Interviewer: The target is a DUF3168 domain-containing protein from Heliobacteriaceae: MSITELIAVLKQTAPFTYFANTFPPLAGDCAAVQLTGGGEASLKANISRPALQILIRASDPAVAEKKATDLHQALHGKRNFDVGTTHVIFCAAAQSGPLFLGLDENNRSVYSLNFTLITEEA

The starting design is a 67-residue minibinder: MSFRERFAALARELRERAARVEASPEVRQVVLNIGWVLRLGFSERMGRNFYRRLEAAVRELREAERS

This is the structural model for those sequences.
Amino acid sequence: MSITELIAVLKQTAPFTYFANTFPPLAGDCAAVQLTGGGEASLKANISRPALQILIRASDPAVAEKKATDLHQALHGKRNFDVGTTHVIFCAAAQSGPLFLGLDENNRSVYSLNFTLITEEA
Amino acid sequence: MSFRERFAALARELRERAARVEASPEVRQVVLNIGWVLRLGFSERMGRNFYRRLEAAVRELREAERS
Repeated sequence: MSITELIAVLKQTAPFTYFANTFPPLAGDCAAVQLTGGGEASLKANISRPALQILIRASDPAVAEKKATDLHQALHGKRNFDVGTTHVIFCAAAQSGPLFLGLDENNRSVYSLNFTLITEEA
Repeated sequence: MSFRERFAALARELRERAARVEASPEVRQVVLNIGWVLRLGFSERMGRNFYRRLEAAVRELREAERS
């Protein structure tokens, strides 16, 4: 699956502005999304276990916390959905809740979400 | 040693120790998030704030290996 396809699913799950990999310096309230490999992909079974990381940034601390919490709850335990041609069997949070990372240089609050996906290619 | 170098050294120690010792949920959260702070470098402020959590996590694992 591509990060662009994943962002499309995230927008449907929780409306927000999502960017791939990093925050643009001039963007307002937004999220940065990254897929990282948790281990080697298995070509024998077409099963992968990618790690999904999401940072939520917002200038209003209440907005940041609420968006992070809502997205965590919406993704944890989500199952049997498609991202492009990839089937996601299960999405599980790797943290009990969002982790507050602190304030950036413009006093915006940043939260981290971490998930493990179990995926199958068609 | 620069702040970035000190940060990277502690991060490496954390990962090495976490491979040998069962980490608490709090330490596991630090391990999961250290890559964001190192690779993306969102801001010096965020890096310095996260550094305290990194130090605490390394201290916890050092203690665990002594017992």

What is the site like?

Designer: It is mostly strands, including target Q34, Q53, L99 through D104, S112 and N114, edged by loops carrying F23, Q95 and E105. The starting binder has no reliable placement on the target. The structures are computed, so every effect on binding is a prediction, not a measurement.

Interviewer: Does L32W+L40N help or harm binding?

Designer: It is predicted to harm it. Binder helix 2 gains a bulky ring and the following loop trades a hydrophobic residue for a polar one. Neither version docks convincingly, so contacts offer no explanation.

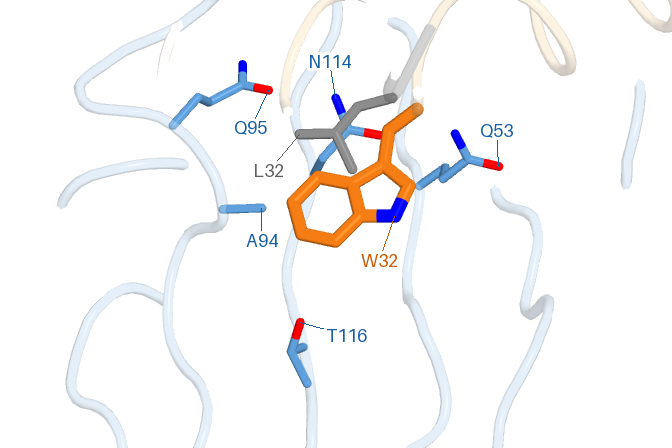
L32W near target Q53, Q95 and N114, with the old side chain gray, the new orange and target residues blue. In every panel, a dashed line is a polar contact in that particular model; the discussion ignores those that don't recur across predictions.

Interviewer: Does Q29S strengthen or weaken the complex?

Designer: Neither, in the prediction. The short serine in helix 2 touches and hydrogen-bonds to target Q95, but brings no overall gain. The start remains the working design.

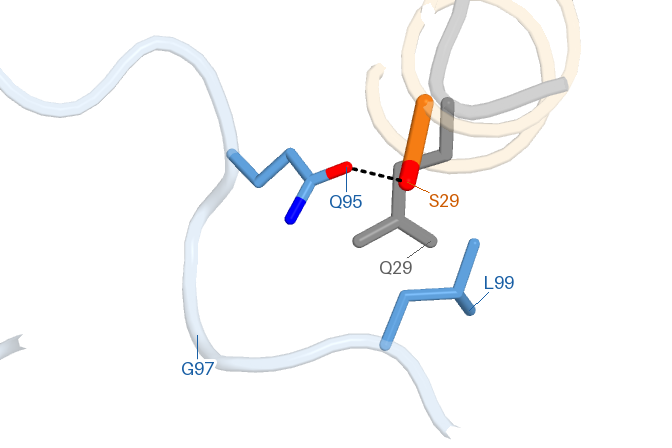
Q29S with target Q95, G97 and L99.

Interviewer: Suppose we introduce N33Y+S43I. What happens to binding?

Designer: Predicted binding decreases. Small polar residues in helix 2 and the loop become larger and more hydrophobic. The binder still has no settled position, leaving the cause unclear.

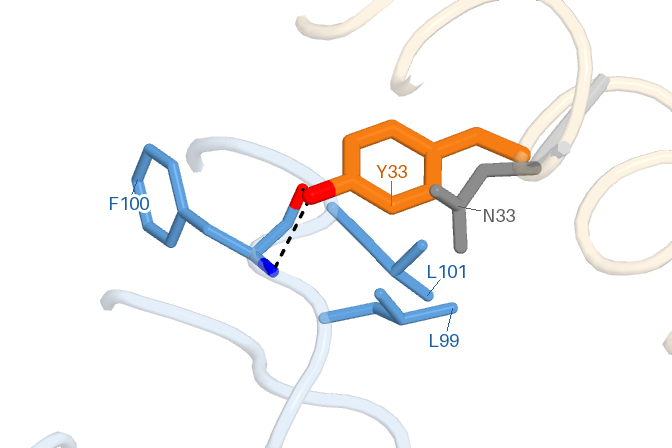
N33Y near target L99, F100 and L101, with the old binder laid onto the new pose.

Interviewer: Is S43H+M46L a help or a harm?

Designer: A predicted help, and it becomes the working design. The binder now docks convincingly. Its loop residue H43 rests against target D104 and E105, while L46 in helix 3 nestles against target L101 through D104 and V110. Leucine, less flexible than methionine, plausibly suits that partly hydrophobic patch.

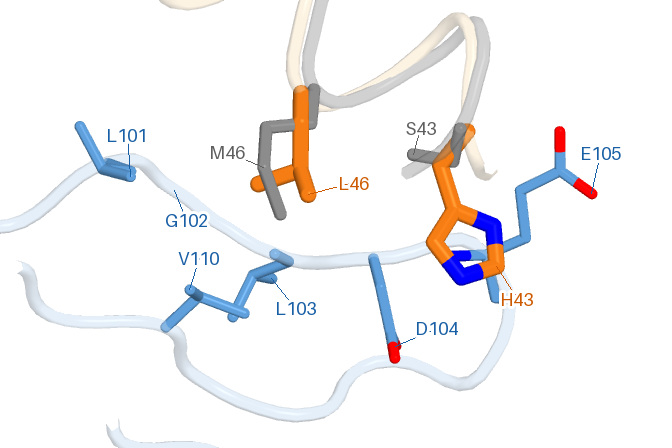
M46L and S43H with target L101 through E105 and V110.

Interviewer: Is the complex stronger or weaker with N33F+R53M?

Designer: Much weaker, as modelled, with no dependable pose. Binder N33 was hydrogen-bonding to target Q95, S112 and N114 and touching L99. Binder R53, in helix 3, bonded to the backbone of target F100. Neither replacement can supply those bonds, and either could be responsible.

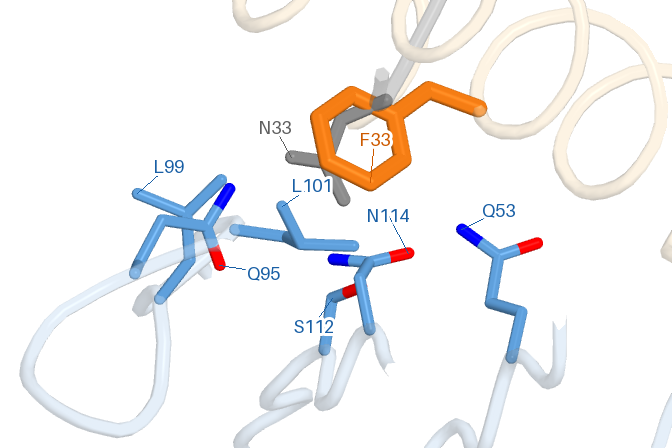
N33F among target Q95, L99, S112 and N114.

Interviewer: What happens to binding with L46S?

Designer: It is expected to decrease, and the docking becomes uncertain. Serine probably cannot replace leucine's packing against target L101 and V110 in this design.

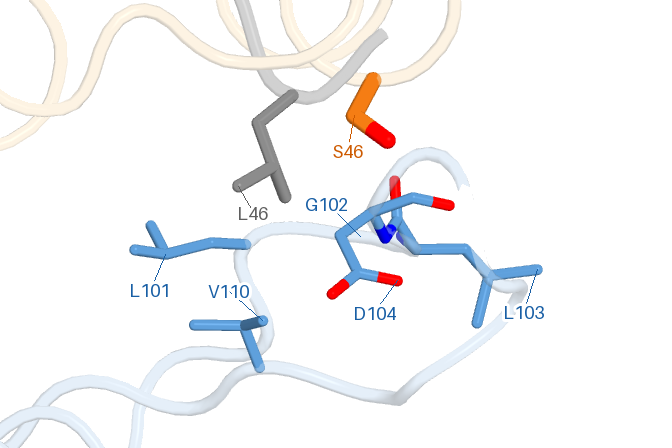
L46S near target L101 through D104 and V110, with the variant laid onto the earlier pose.

Interviewer: Does N33Q help or harm?

Designer: It harms predicted binding greatly, and no clear pose survives. Glutamine keeps the amide but adds a carbon. I infer that bonding to target Q95, S112 and N114 depends on asparagine's exact reach.

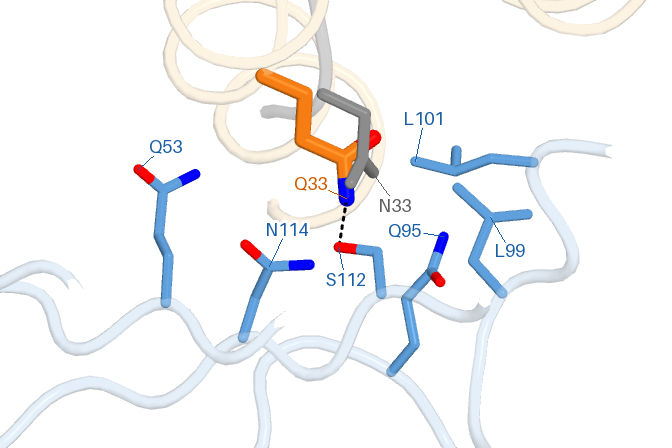
N33Q among target Q95, L99, S112 and N114.

Interviewer: Does Q29A+R45E strengthen or weaken the complex?

Designer: It weakens the modelled complex and unsettles the pose. Binder Q29 lay against target Q95 and L99. Binder R45, in helix 3, touched target L103 and E105 and hydrogen-bonded to N107 and the D104 backbone. Glutamate may be repelled by that acidic stretch, though trimming Q29 could also matter.

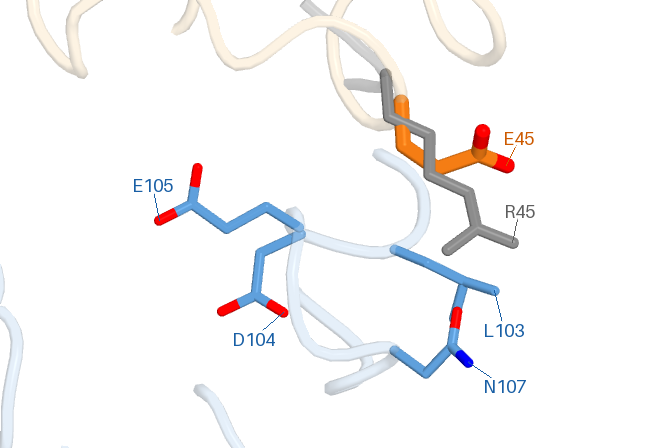
R45E with target L103, D104, E105 and N107.

Interviewer: And if we introduce H43S?

Designer: Predicted binding stays put, so we keep H43. Serine still touches target D104 and hydrogen-bonds to E105, while binder R45 gains packing against D104. Since this restores the original serine, M46L appears to account for the earlier gain.

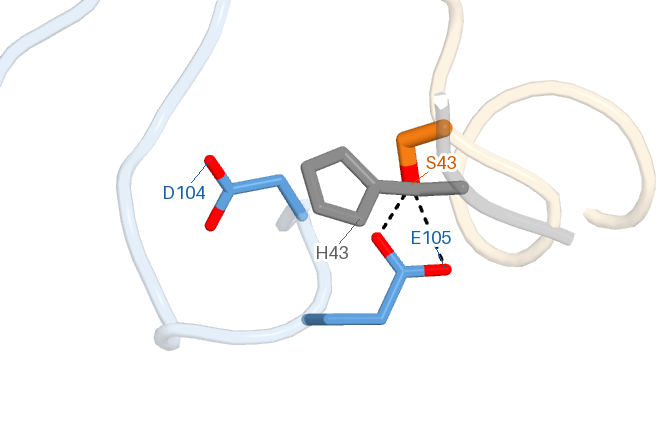
H43S beside target D104 and E105.

Interviewer: Does R45M help or harm?

Designer: The prediction is harm, with the placement now doubtful. Methionine keeps much of arginine's length but lacks its charge and cannot donate hydrogen bonds to target D104 and N107. Length alone seems insufficient here.

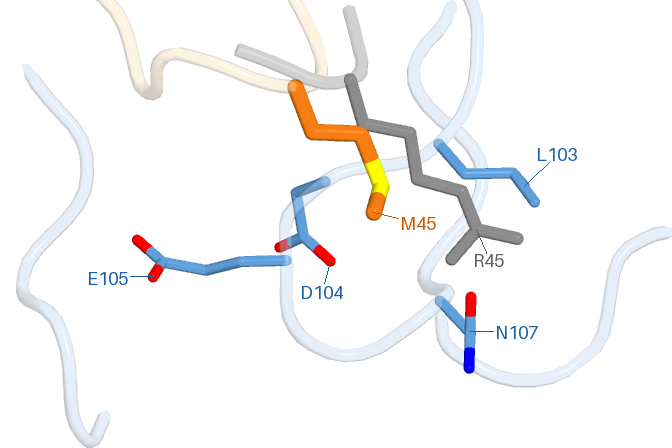
R45M with target L103, D104, E105 and N107.

Interviewer: Does H43N+R45H make the complex stronger or weaker?

Designer: Weaker, by prediction, and without a trustworthy pose. Histidine is shorter than arginine and mostly neutral, so it may miss the bonds to target D104 and N107. Asparagine may also disturb the binder loop's contact with D104 and E105.

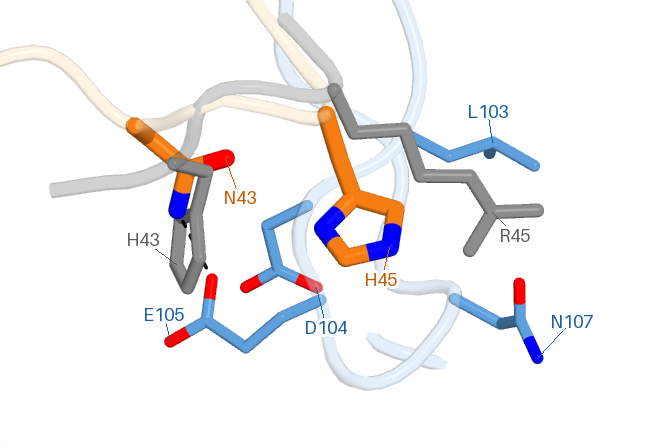
R45H and H43N near target L103, D104, E105 and N107.

Interviewer: Suppose we introduce G41K+L46S. What does binding do?

Designer: Predicted binding increases, and both mutations enter the working design. Binder G41 had no lasting contact, whereas K41 lies against target E105 and forms a backbone-to-backbone hydrogen bond with it. S46 gives up leucine's broad packing but touches target G102 and bonds to the L103 backbone.

Binder F42 now meets target L101 and G102, and N33 meets L101. Binder Q29 loses target Q95, and R45 loses L103 and its bond to D104. Since L46S alone was unfavorable, K41 probably shifts the loop into an arrangement that accommodates serine.

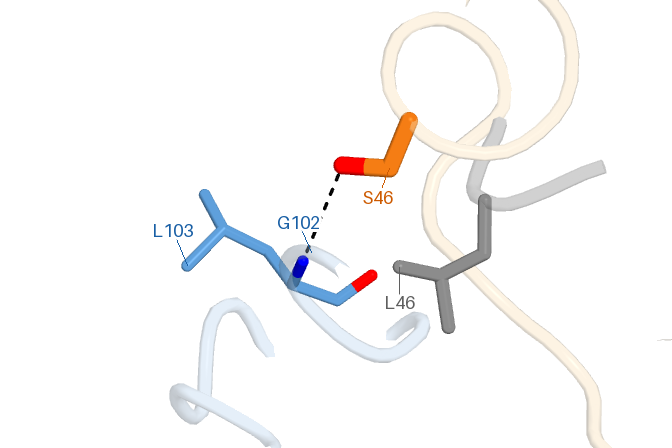
L46S beside target G102 and L103, with the old binder laid onto the new pose.

Interviewer: Does F50A+R53Q help or harm?

Designer: It does large predicted harm and leaves the docking unresolved. In helix 3, binder F50 only grazed target L101, and R53 only grazed L99. Such light contacts explain little. Removing the ring may undermine the binder's own packing.

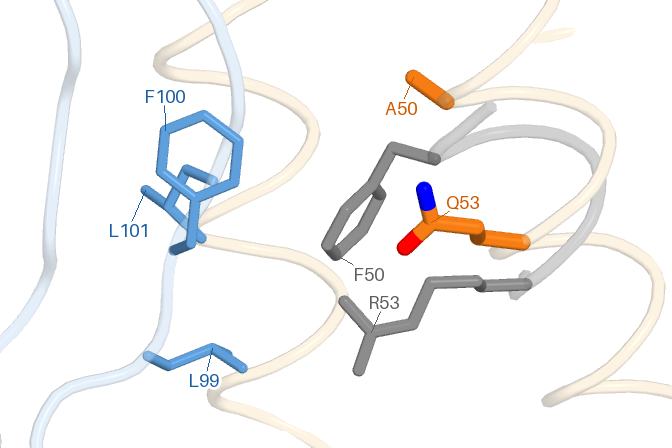
F50A and R53Q near target L99, F100 and L101, with the variant laid onto the earlier pose.

Interviewer: Does F50L strengthen or weaken the complex?

Designer: It strengthens the computed complex, and we carry it forward. Leucine also just brushes target L101, so the benefit looks indirect. Binder Q29 regains target Q95 and H43 gains a backbone bond with D104, although N33 loses L101. A smaller but still substantial hydrophobic residue may let the helices settle better.

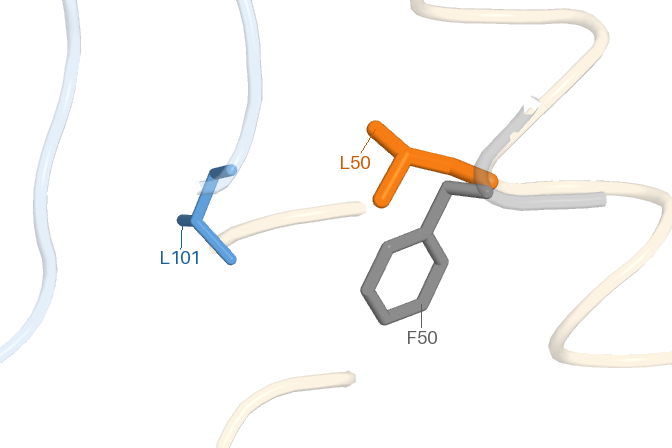
F50L beside target L101.

Interviewer: What happens to binding with L40I+E55Q?

Designer: It increases in the prediction, making this the working design. In the loop, binder L40 touched target F23 and L55, while I40 keeps only F23. Binder position 55, in helix 3, loses its charge and has no persistent target contact either way. Binder W36 gains a hydrogen bond to target Q34, which may explain the gain, but I cannot credit either mutation alone.

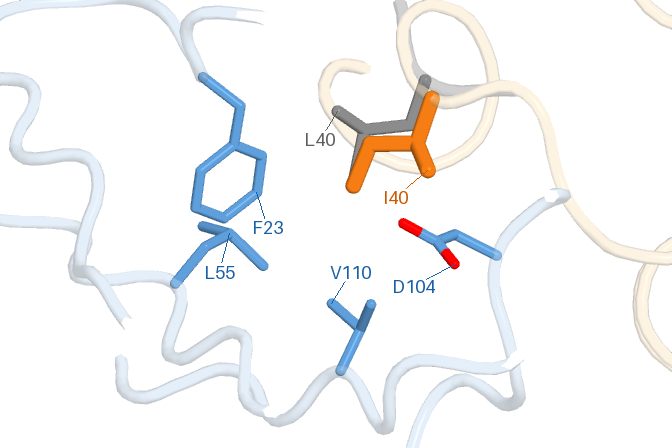
L40I with target F23, L55, D104 and V110.

Interviewer: Is E16R+H43T helpful or harmful?

Designer: Very harmful, as predicted, with no reliable pose. Binder E16, in helix 1, had no regular target contact. H43 touched target L103 and shared backbone hydrogen bonds with L103 and D104. Threonine branches close to the backbone and might distort that pairing.

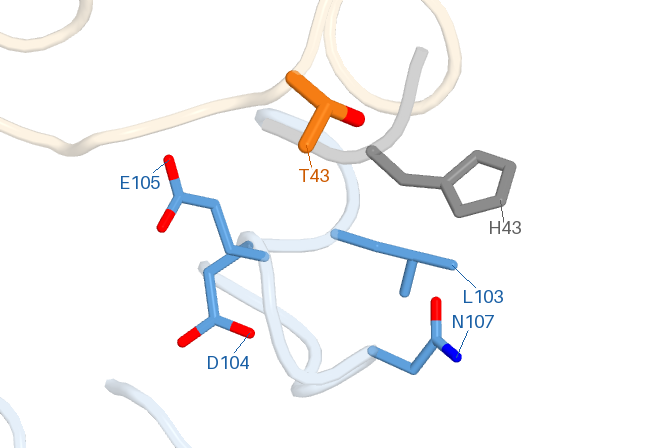
H43T with target L103, D104, E105 and N107.

Interviewer: Does E16R+R45E strengthen or weaken the complex?

Designer: It is predicted to do neither, and the working design stays. Neither position holds the target before or after, so binder R45 has lost its earlier role, which probably explains why glutamate is now tolerated. Binder L50 packs more closely against target L101, while W36 loses Q53.

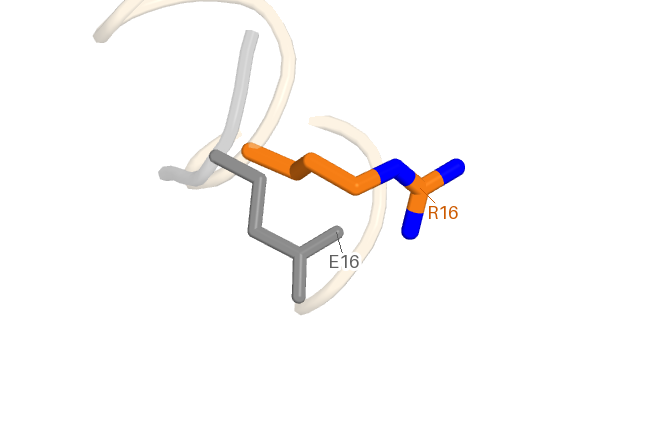
E16R, with no target residue close enough to draw.

Interviewer: If we introduce H43T+R52A, what happens to binding?

Designer: Predicted binding falls sharply, and the pose again becomes uncertain. Binder R52, in helix 3, had no sustained target contact. Both designs containing H43T suffer badly, which points to disrupted pairing with target L103 and D104, although that mutation never appears alone.

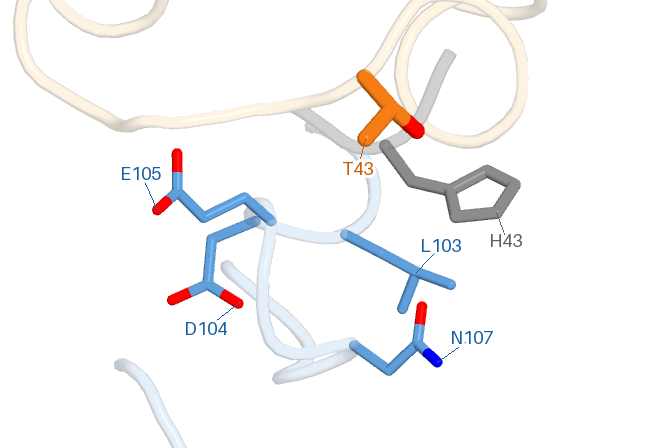
H43T near target L103, D104, E105 and N107.

Interviewer: Which design comes out best overall?

Designer: The one carrying L40I+G41K+S43H+M46S+F50L+E55Q, with a confidently modelled interface and far better predicted binding than the start: MSFRERFAALARELRERAARVEASPEVRQVVLNIGWVLRIKFHERSGRNLYRRLQAAVRELREAERS

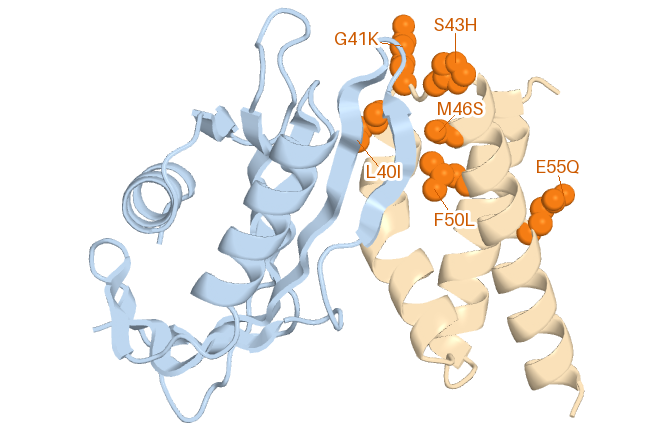
The whole final complex, with the target pale blue, the binder pale orange and side chains that differ from the start as orange spheres.

Interviewer: What does this target want from a binder?

Designer: The predictions favor a helix and a loop working together. On helix 2, they favor asparagine at 33 for bonding to target Q95, S112 and N114. The large W36 ring covers target N21, T22, A32, Q53 and L55, and both W36 and R39 hydrogen-bond to target Q34. Binder Q29, L32 and V37 add packing, though W36, V37 and R39 are never varied.

In the loop, they favor hydrophobic I40 against target F23, F42 against L101 and G102, and K41 and H43 pairing through their backbones with target L103 through E105. On helix 3, they favor leucine at 50, and serine at 46 when K41 accompanies it.

They argue against lengthening N33, and probably against threonine at 43 or stripping down positions 50 and 53 together. They also discourage replacing R45 while it bonds to the target, a constraint that appears to lift once that contact is gone.